# Nanobody mutations against a bacterial ECF-type sigma factor

The target is a bacterial RNA polymerase ECF-type sigma factor, or possibly one domain of it: MKNLSDELIWRSLKEGNIEAFEILFKNFYPRLFNYGLKISRDIVLTEDSLQDFFLYIYERRQNLSSLETIAPYLFSSYRRFIIKMIQKGKKSRMLRDLDKNMIDLQFTPEEVITKQEATSFREKNLTLILNKLPKRQREVIYLKYYCDLKTIEIAEVMEINYQSVVNTIHKAIKNLREDVSISHLLNS

The starting nanobody, numbered sequentially rather than by an antibody scheme, is: QVQLVETGGGLVQAGGSLRLSCAASGSISSINFMGWFRQAPGKEREFVATISWRGGTTYYADSVKGRFTISRDNGKNMVYLQMHSLKPEDTAIYYCAADDGPLPPSDNDADYWGQGTQVTVSS

All structures and binding effects here are model predictions, so experiments might show something different.

1. Binder D107, in CDR3, forms a salt bridge with target R60 and rests against target N63. How does the D107S variant bind compared with the starting design? It is predicted to bind more tightly, and it becomes the running best. Serine keeps the contact with N63 but gives up the salt bridge, and binder D109 loses its own bridge to R60. These losses do not explain the gain, though they suggest that pairing charges with R60 is dispensable.

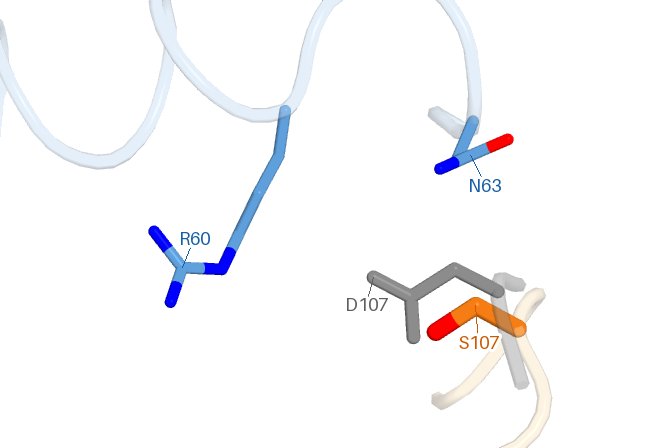
D107S beside target R60 and N63, with the old side chain in gray, the new one in orange and target residues in blue. Each close-up shows one of several predicted models, with close polar atoms joined by dashes; the text goes by what most predictions agree on, which may be fewer bonds.

2. In the binder's CDR2, G55 grazes target E159 and I160, while Y59 lies against target S65 and Y73 and hydrogen-bonds to E156. Is G55S/Y59R good or bad for binding? The prediction is very bad, so the running best stands. S55 packs against E159 and R59 forms a salt bridge with E156, but the ring's contacts disappear, as does the packing of binder T57 on E156. A charge pair may be a poor substitute for an aromatic surface, although the serine could share the blame.

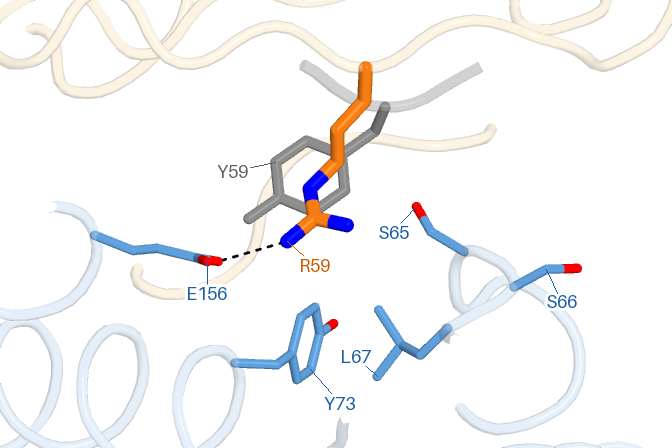
Y59R with target S65, Y73 and E156.

3. Binder R54, also in CDR2, lies along target E159 and forms a salt bridge with it. Where should the R54Y variant rank against the running best? Below it in predicted binding, so the mutation is dropped. Tyrosine only brushes E159. A long, flexible, positive side chain probably suits this acidic spot better than a stiff, neutral ring.

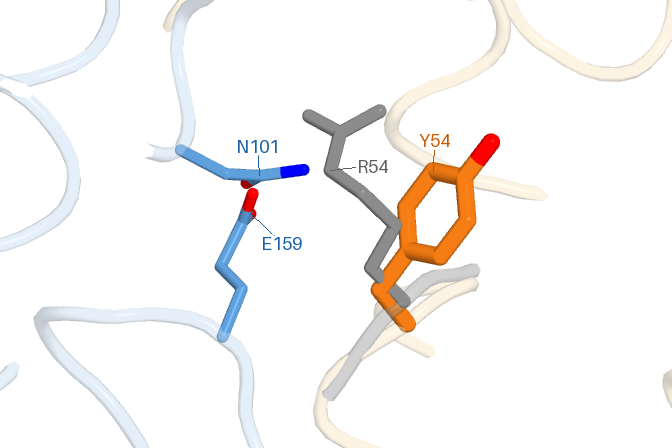
R54Y with target N101 and E159.

4. Binder N32, in CDR1, sits against target R80, and binder S106, in CDR3, hydrogen-bonds to the backbone of target N63. How does N32Y/S106L change binding? It sharply erodes predicted binding, and neither mutation is kept. The model cannot place this variant on the target with confidence, leaving no new contacts to interpret. Both side chains grow, so crowding is plausible, but either could be responsible.

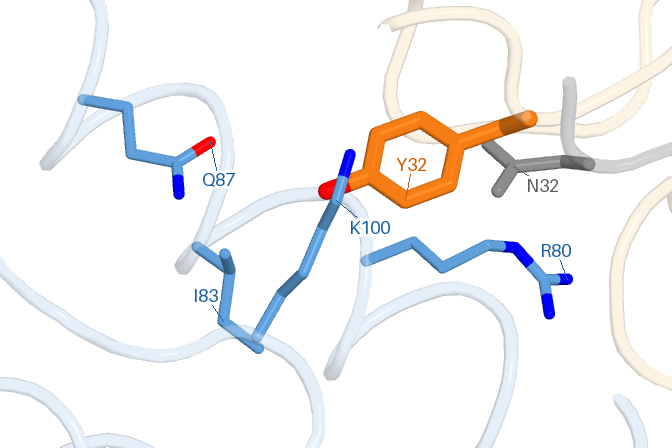
N32Y with target R80, I83, Q87 and K100.

5. In the binder's CDR3, G101 makes only glancing contact with target R80 and K84, and S106 still bonds to the backbone of target N63. Does G101H/S106P weaken or strengthen binding? It is predicted to strengthen it, and both mutations join the running best. H101 packs against target Y56 and hydrogen-bonds to it, while P106 has no lasting contact with the target. Their neighbors shift too: binder P102 trades target Y56 for K84, and binder L103 leaves target Y73 and gains F53 and S77. Histidine may supply a useful anchor while proline stiffens the loop, but their contributions cannot be separated here.

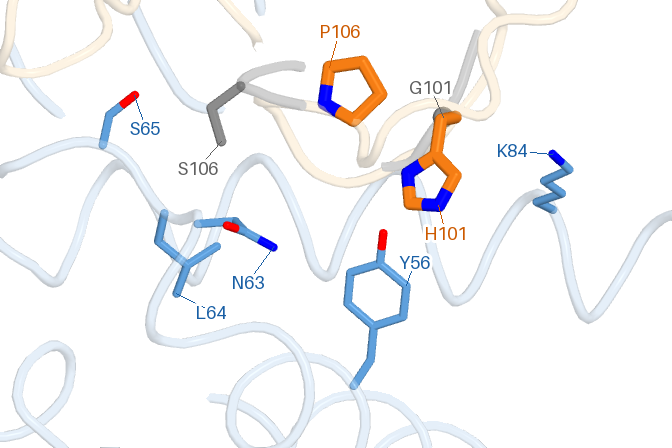
G101H/S106P with target Y56, N63, L64 and K84.

6. Binder S52, in CDR2, hydrogen-bonds to target E159, and binder D100, in CDR3, forms a salt bridge with target K84. How does the S52R/D100Y variant bind compared with the running best? It is expected to bind far more weakly and is set aside. No reliable bound arrangement emerges. Tyrosine removes the negative charge facing K84, and arginine may be too large for the serine's place, so either change could account for the result.

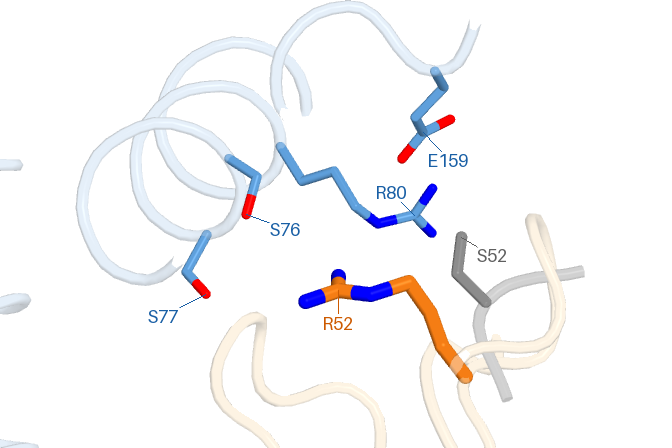
S52R with target S76, S77, R80 and E159.

7. Binder H101 touches target Y56 through both packing and a hydrogen bond. Is H101V good or bad for binding? Very bad, according to the model, and histidine stays. The variant has no dependable placement on the target. Valine lacks both the ring and the hydrogen-bonding atoms. Since the earlier glycine lacked them too and still gave a modelled interface, valine's branching close to the backbone may also disturb the loop.

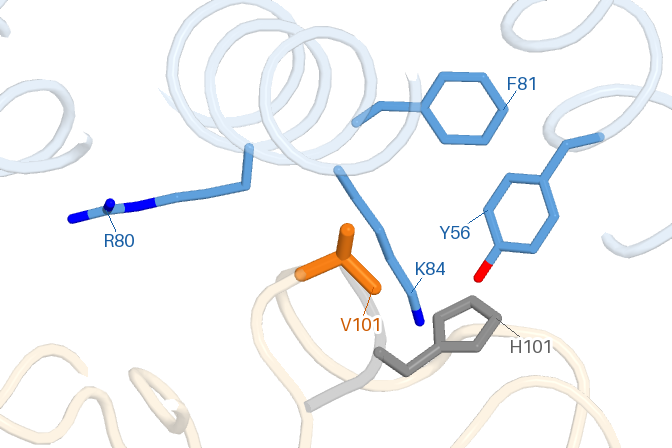
H101V with target Y56, R80, F81 and K84.

8. Farther along CDR3, binder P105 rests on target L64, and binder S107 now packs against target R60 and hydrogen-bonds to it. Where should the P105I/S107F variant rank against the running best? Lower in predicted binding, so it is not carried forward. Neither new side chain holds a steady contact, and binder P104 loses its backbone hydrogen bond to target Y73. Removing the proline may loosen the loop, and phenylalanine cannot make serine's hydrogen bond. Added hydrophobic bulk seems to find nothing to grip here.

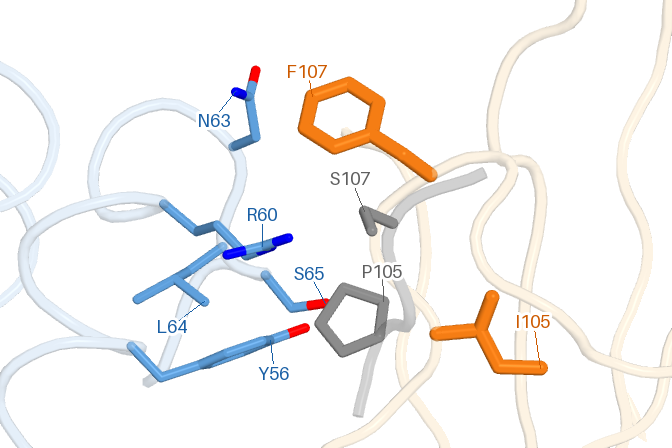
P105I/S107F with target R60, N63 and L64.

9. Two binder residues pack on target Y73: Y59, which also hydrogen-bonds to target E156, and P104, whose backbone hydrogen-bonds to Y73 itself. What does Y59F/P104Y do to binding? It severely erodes computed binding, leaving the running best unchanged. The model finds no convincing complex. Phenylalanine lacks the hydroxyl for E156, and tyrosine replaces a compact, rigid residue with a large one. Either may matter, and this round cannot tell them apart.

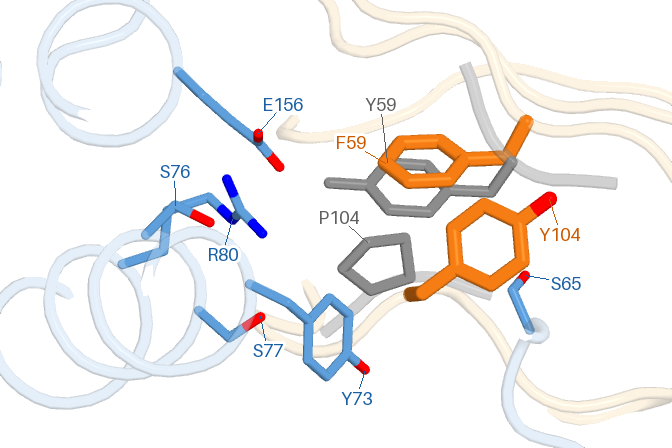
Y59F/P104Y with target S65, Y73 and E156.

10. Binder P105 still lies on target L64, and binder S107 still hydrogen-bonds to target R60. Does P105T/S107E weaken or strengthen binding? It is predicted to weaken it greatly, and both mutations are discarded. E107 packs on R60 and forms a salt bridge with it, but T105 only skims target Y56 and R60. Binder L103 gains target Y73 while losing I57 and F81, and binder P104 again loses its backbone bond to Y73. Both rounds that replace P105 lose that bond, hinting that the proline shapes the loop, though position 107 changes each time too. As in round 1, a salt bridge to R60 does not mark the favored design.

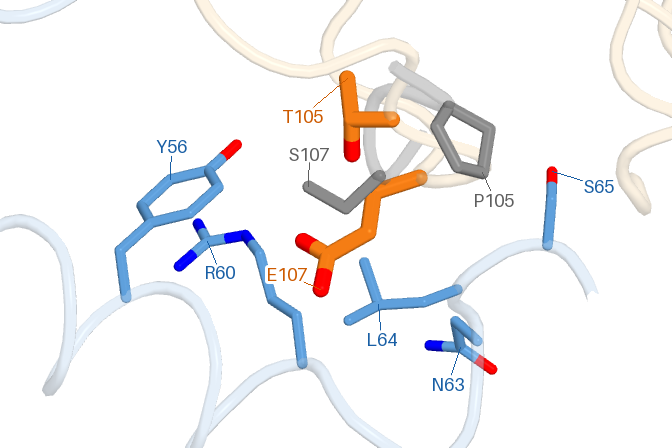
P105T/S107E with target Y56, R60 and L64.

11. Binder N32 touches target R80, while binder L103, in CDR3, nestles among target F53, Y56, I57, S77 and F81. How does the N32D/L103D variant bind compared with the running best? Far more weakly in the prediction, so it goes no further. Its position on the target is uncertain. An aspartate near R80 looks reasonable, but the one at 103 would put a charge into a largely hydrophobic patch, at the cost of shedding its water. That is the likelier cause, though it is not tested alone.

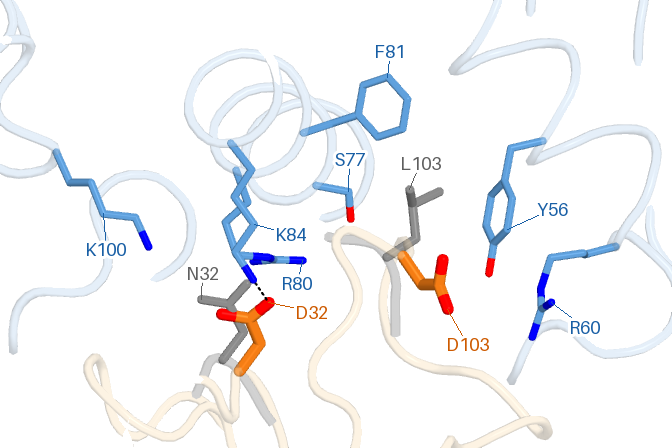
N32D/L103D with target Y56, S77, R80 and F81.

12. Binder G55 just reaches target E159, and binder L103 occupies the patch around target F53, Y56, I57 and F81. Is G55V/L103N good or bad for binding? It is predicted to be very bad, and the running best holds. Again there is no trustworthy bound structure. Asparagine is neutral but still polar, so the patch may disfavor polarity as well as charge. Valine could also strain CDR2 where glycine allows a tight turn, which would fit round 2.

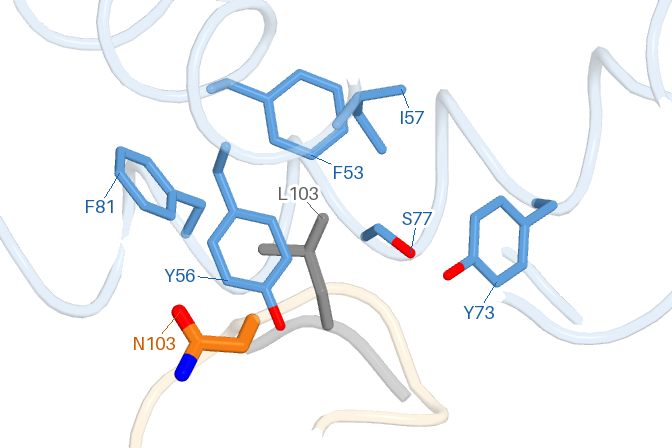
L103N with target F53, Y56, I57 and F81.

13. Binder S52 offers its hydrogen bond to target E159. Where should the S52G variant rank against the running best? About level in predicted binding, so serine is retained. Glycine makes no consistent contact with the target, which suggests that this hydrogen bond contributes little. If position 52 plays a part in round 6, the arginine is a likelier cause than the missing serine.

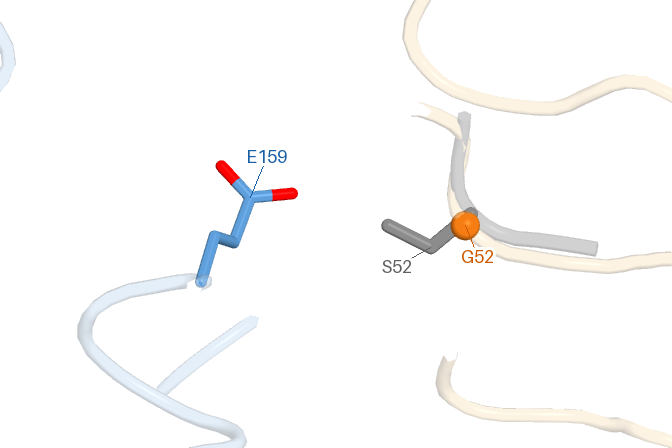
S52G with target E159.

14. Binder N32 packs against target R80, and binder L103 against target F53, Y56, I57, S77 and F81. How does N32L/L103I change binding? It boosts predicted binding, and this variant becomes the running best. L32 barely meets R80, and I103 keeps leucine's partners except I57. Binder R54 now packs on target N101 and no longer sits close to the like charge of target K100. Isoleucine preserves the hydrophobic character that aspartate and asparagine lack, and eased repulsion may help, but the contacts do not show which mutation brings the gain.

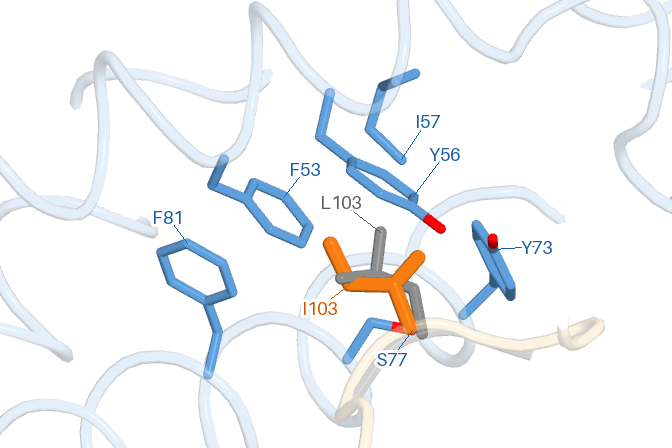
L103I with target F53, Y56, I57, S77 and F81.

15. Binder P102, in CDR3, packs against target R80, F81 and K84, and its backbone hydrogen-bonds to R80. Does P102N weaken or strengthen binding? It weakens predicted binding drastically, so proline remains. The model no longer settles on a credible complex. Asparagine probably loses both the nonpolar packing and the backbone restraint that positions the neighboring H101 and I103.

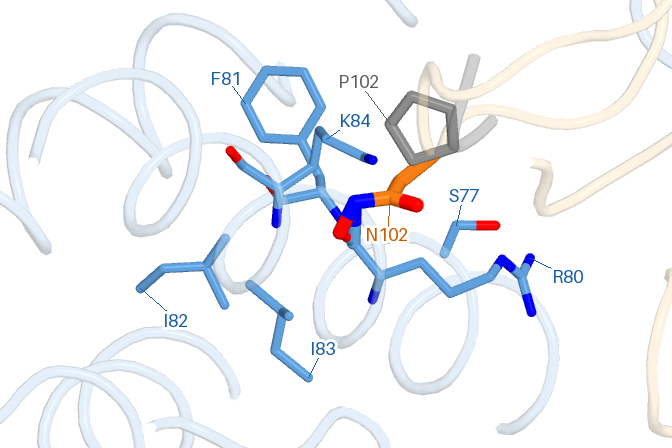
P102N with target R80, F81 and K84.

The best design overall comes from round 14 and carries N32L/G101H/L103I/S106P/D107S. It is predicted to bind far better than the start, with a confidently modelled interface.

Its sequence is: QVQLVETGGGLVQAGGSLRLSCAASGSISSILFMGWFRQAPGKEREFVATISWRGGTTYYADSVKGRFTISRDNGKNMVYLQMHSLKPEDTAIYYCAADDHPIPPPSNDADYWGQGTQVTVSS

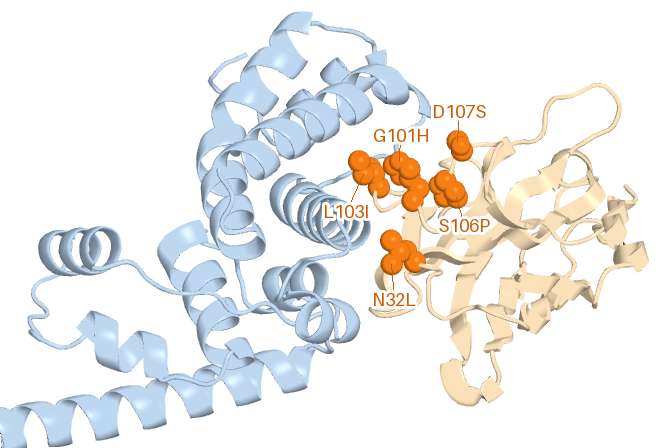
The whole final complex, with the target in pale blue, the binder in pale orange and the side chains that differ from the start as orange spheres.

Against this target, the predictions favor an interface carried by a proline-rich CDR3. Binder position 103 suits an aliphatic side chain against target F53, Y56, S77 and F81. Beside it, binder H101 lies on target Y56, and binder P102 meets target R80, F81 and K84. Single mutations support both of these choices. Binder D100, P104 and P105, facing target K84, Y73 and L64 respectively, also look worth keeping, though they are only ever changed in pairs of mutations. At binder 107, a small neutral serine is favored over aspartate.

In CDR2, the predictions favor arginine at 54, which packs on target N101 and E159 in the final model, although without its earlier salt bridge. Less certainly, they favor glycine at 55 and tyrosine at 59, the latter reaching target S65, Y73 and E156. Position 52 accepts serine or glycine. Binder F33 on target R80, T57 on target E156 and D62 on target S66 add contacts whose worth is untested.

The computed results argue against polar or charged residues at binder 103, valine at 101 and replacing the prolines at 102, 104 and 105. They also discourage giving up existing packing for a new salt bridge to target R60 or E156.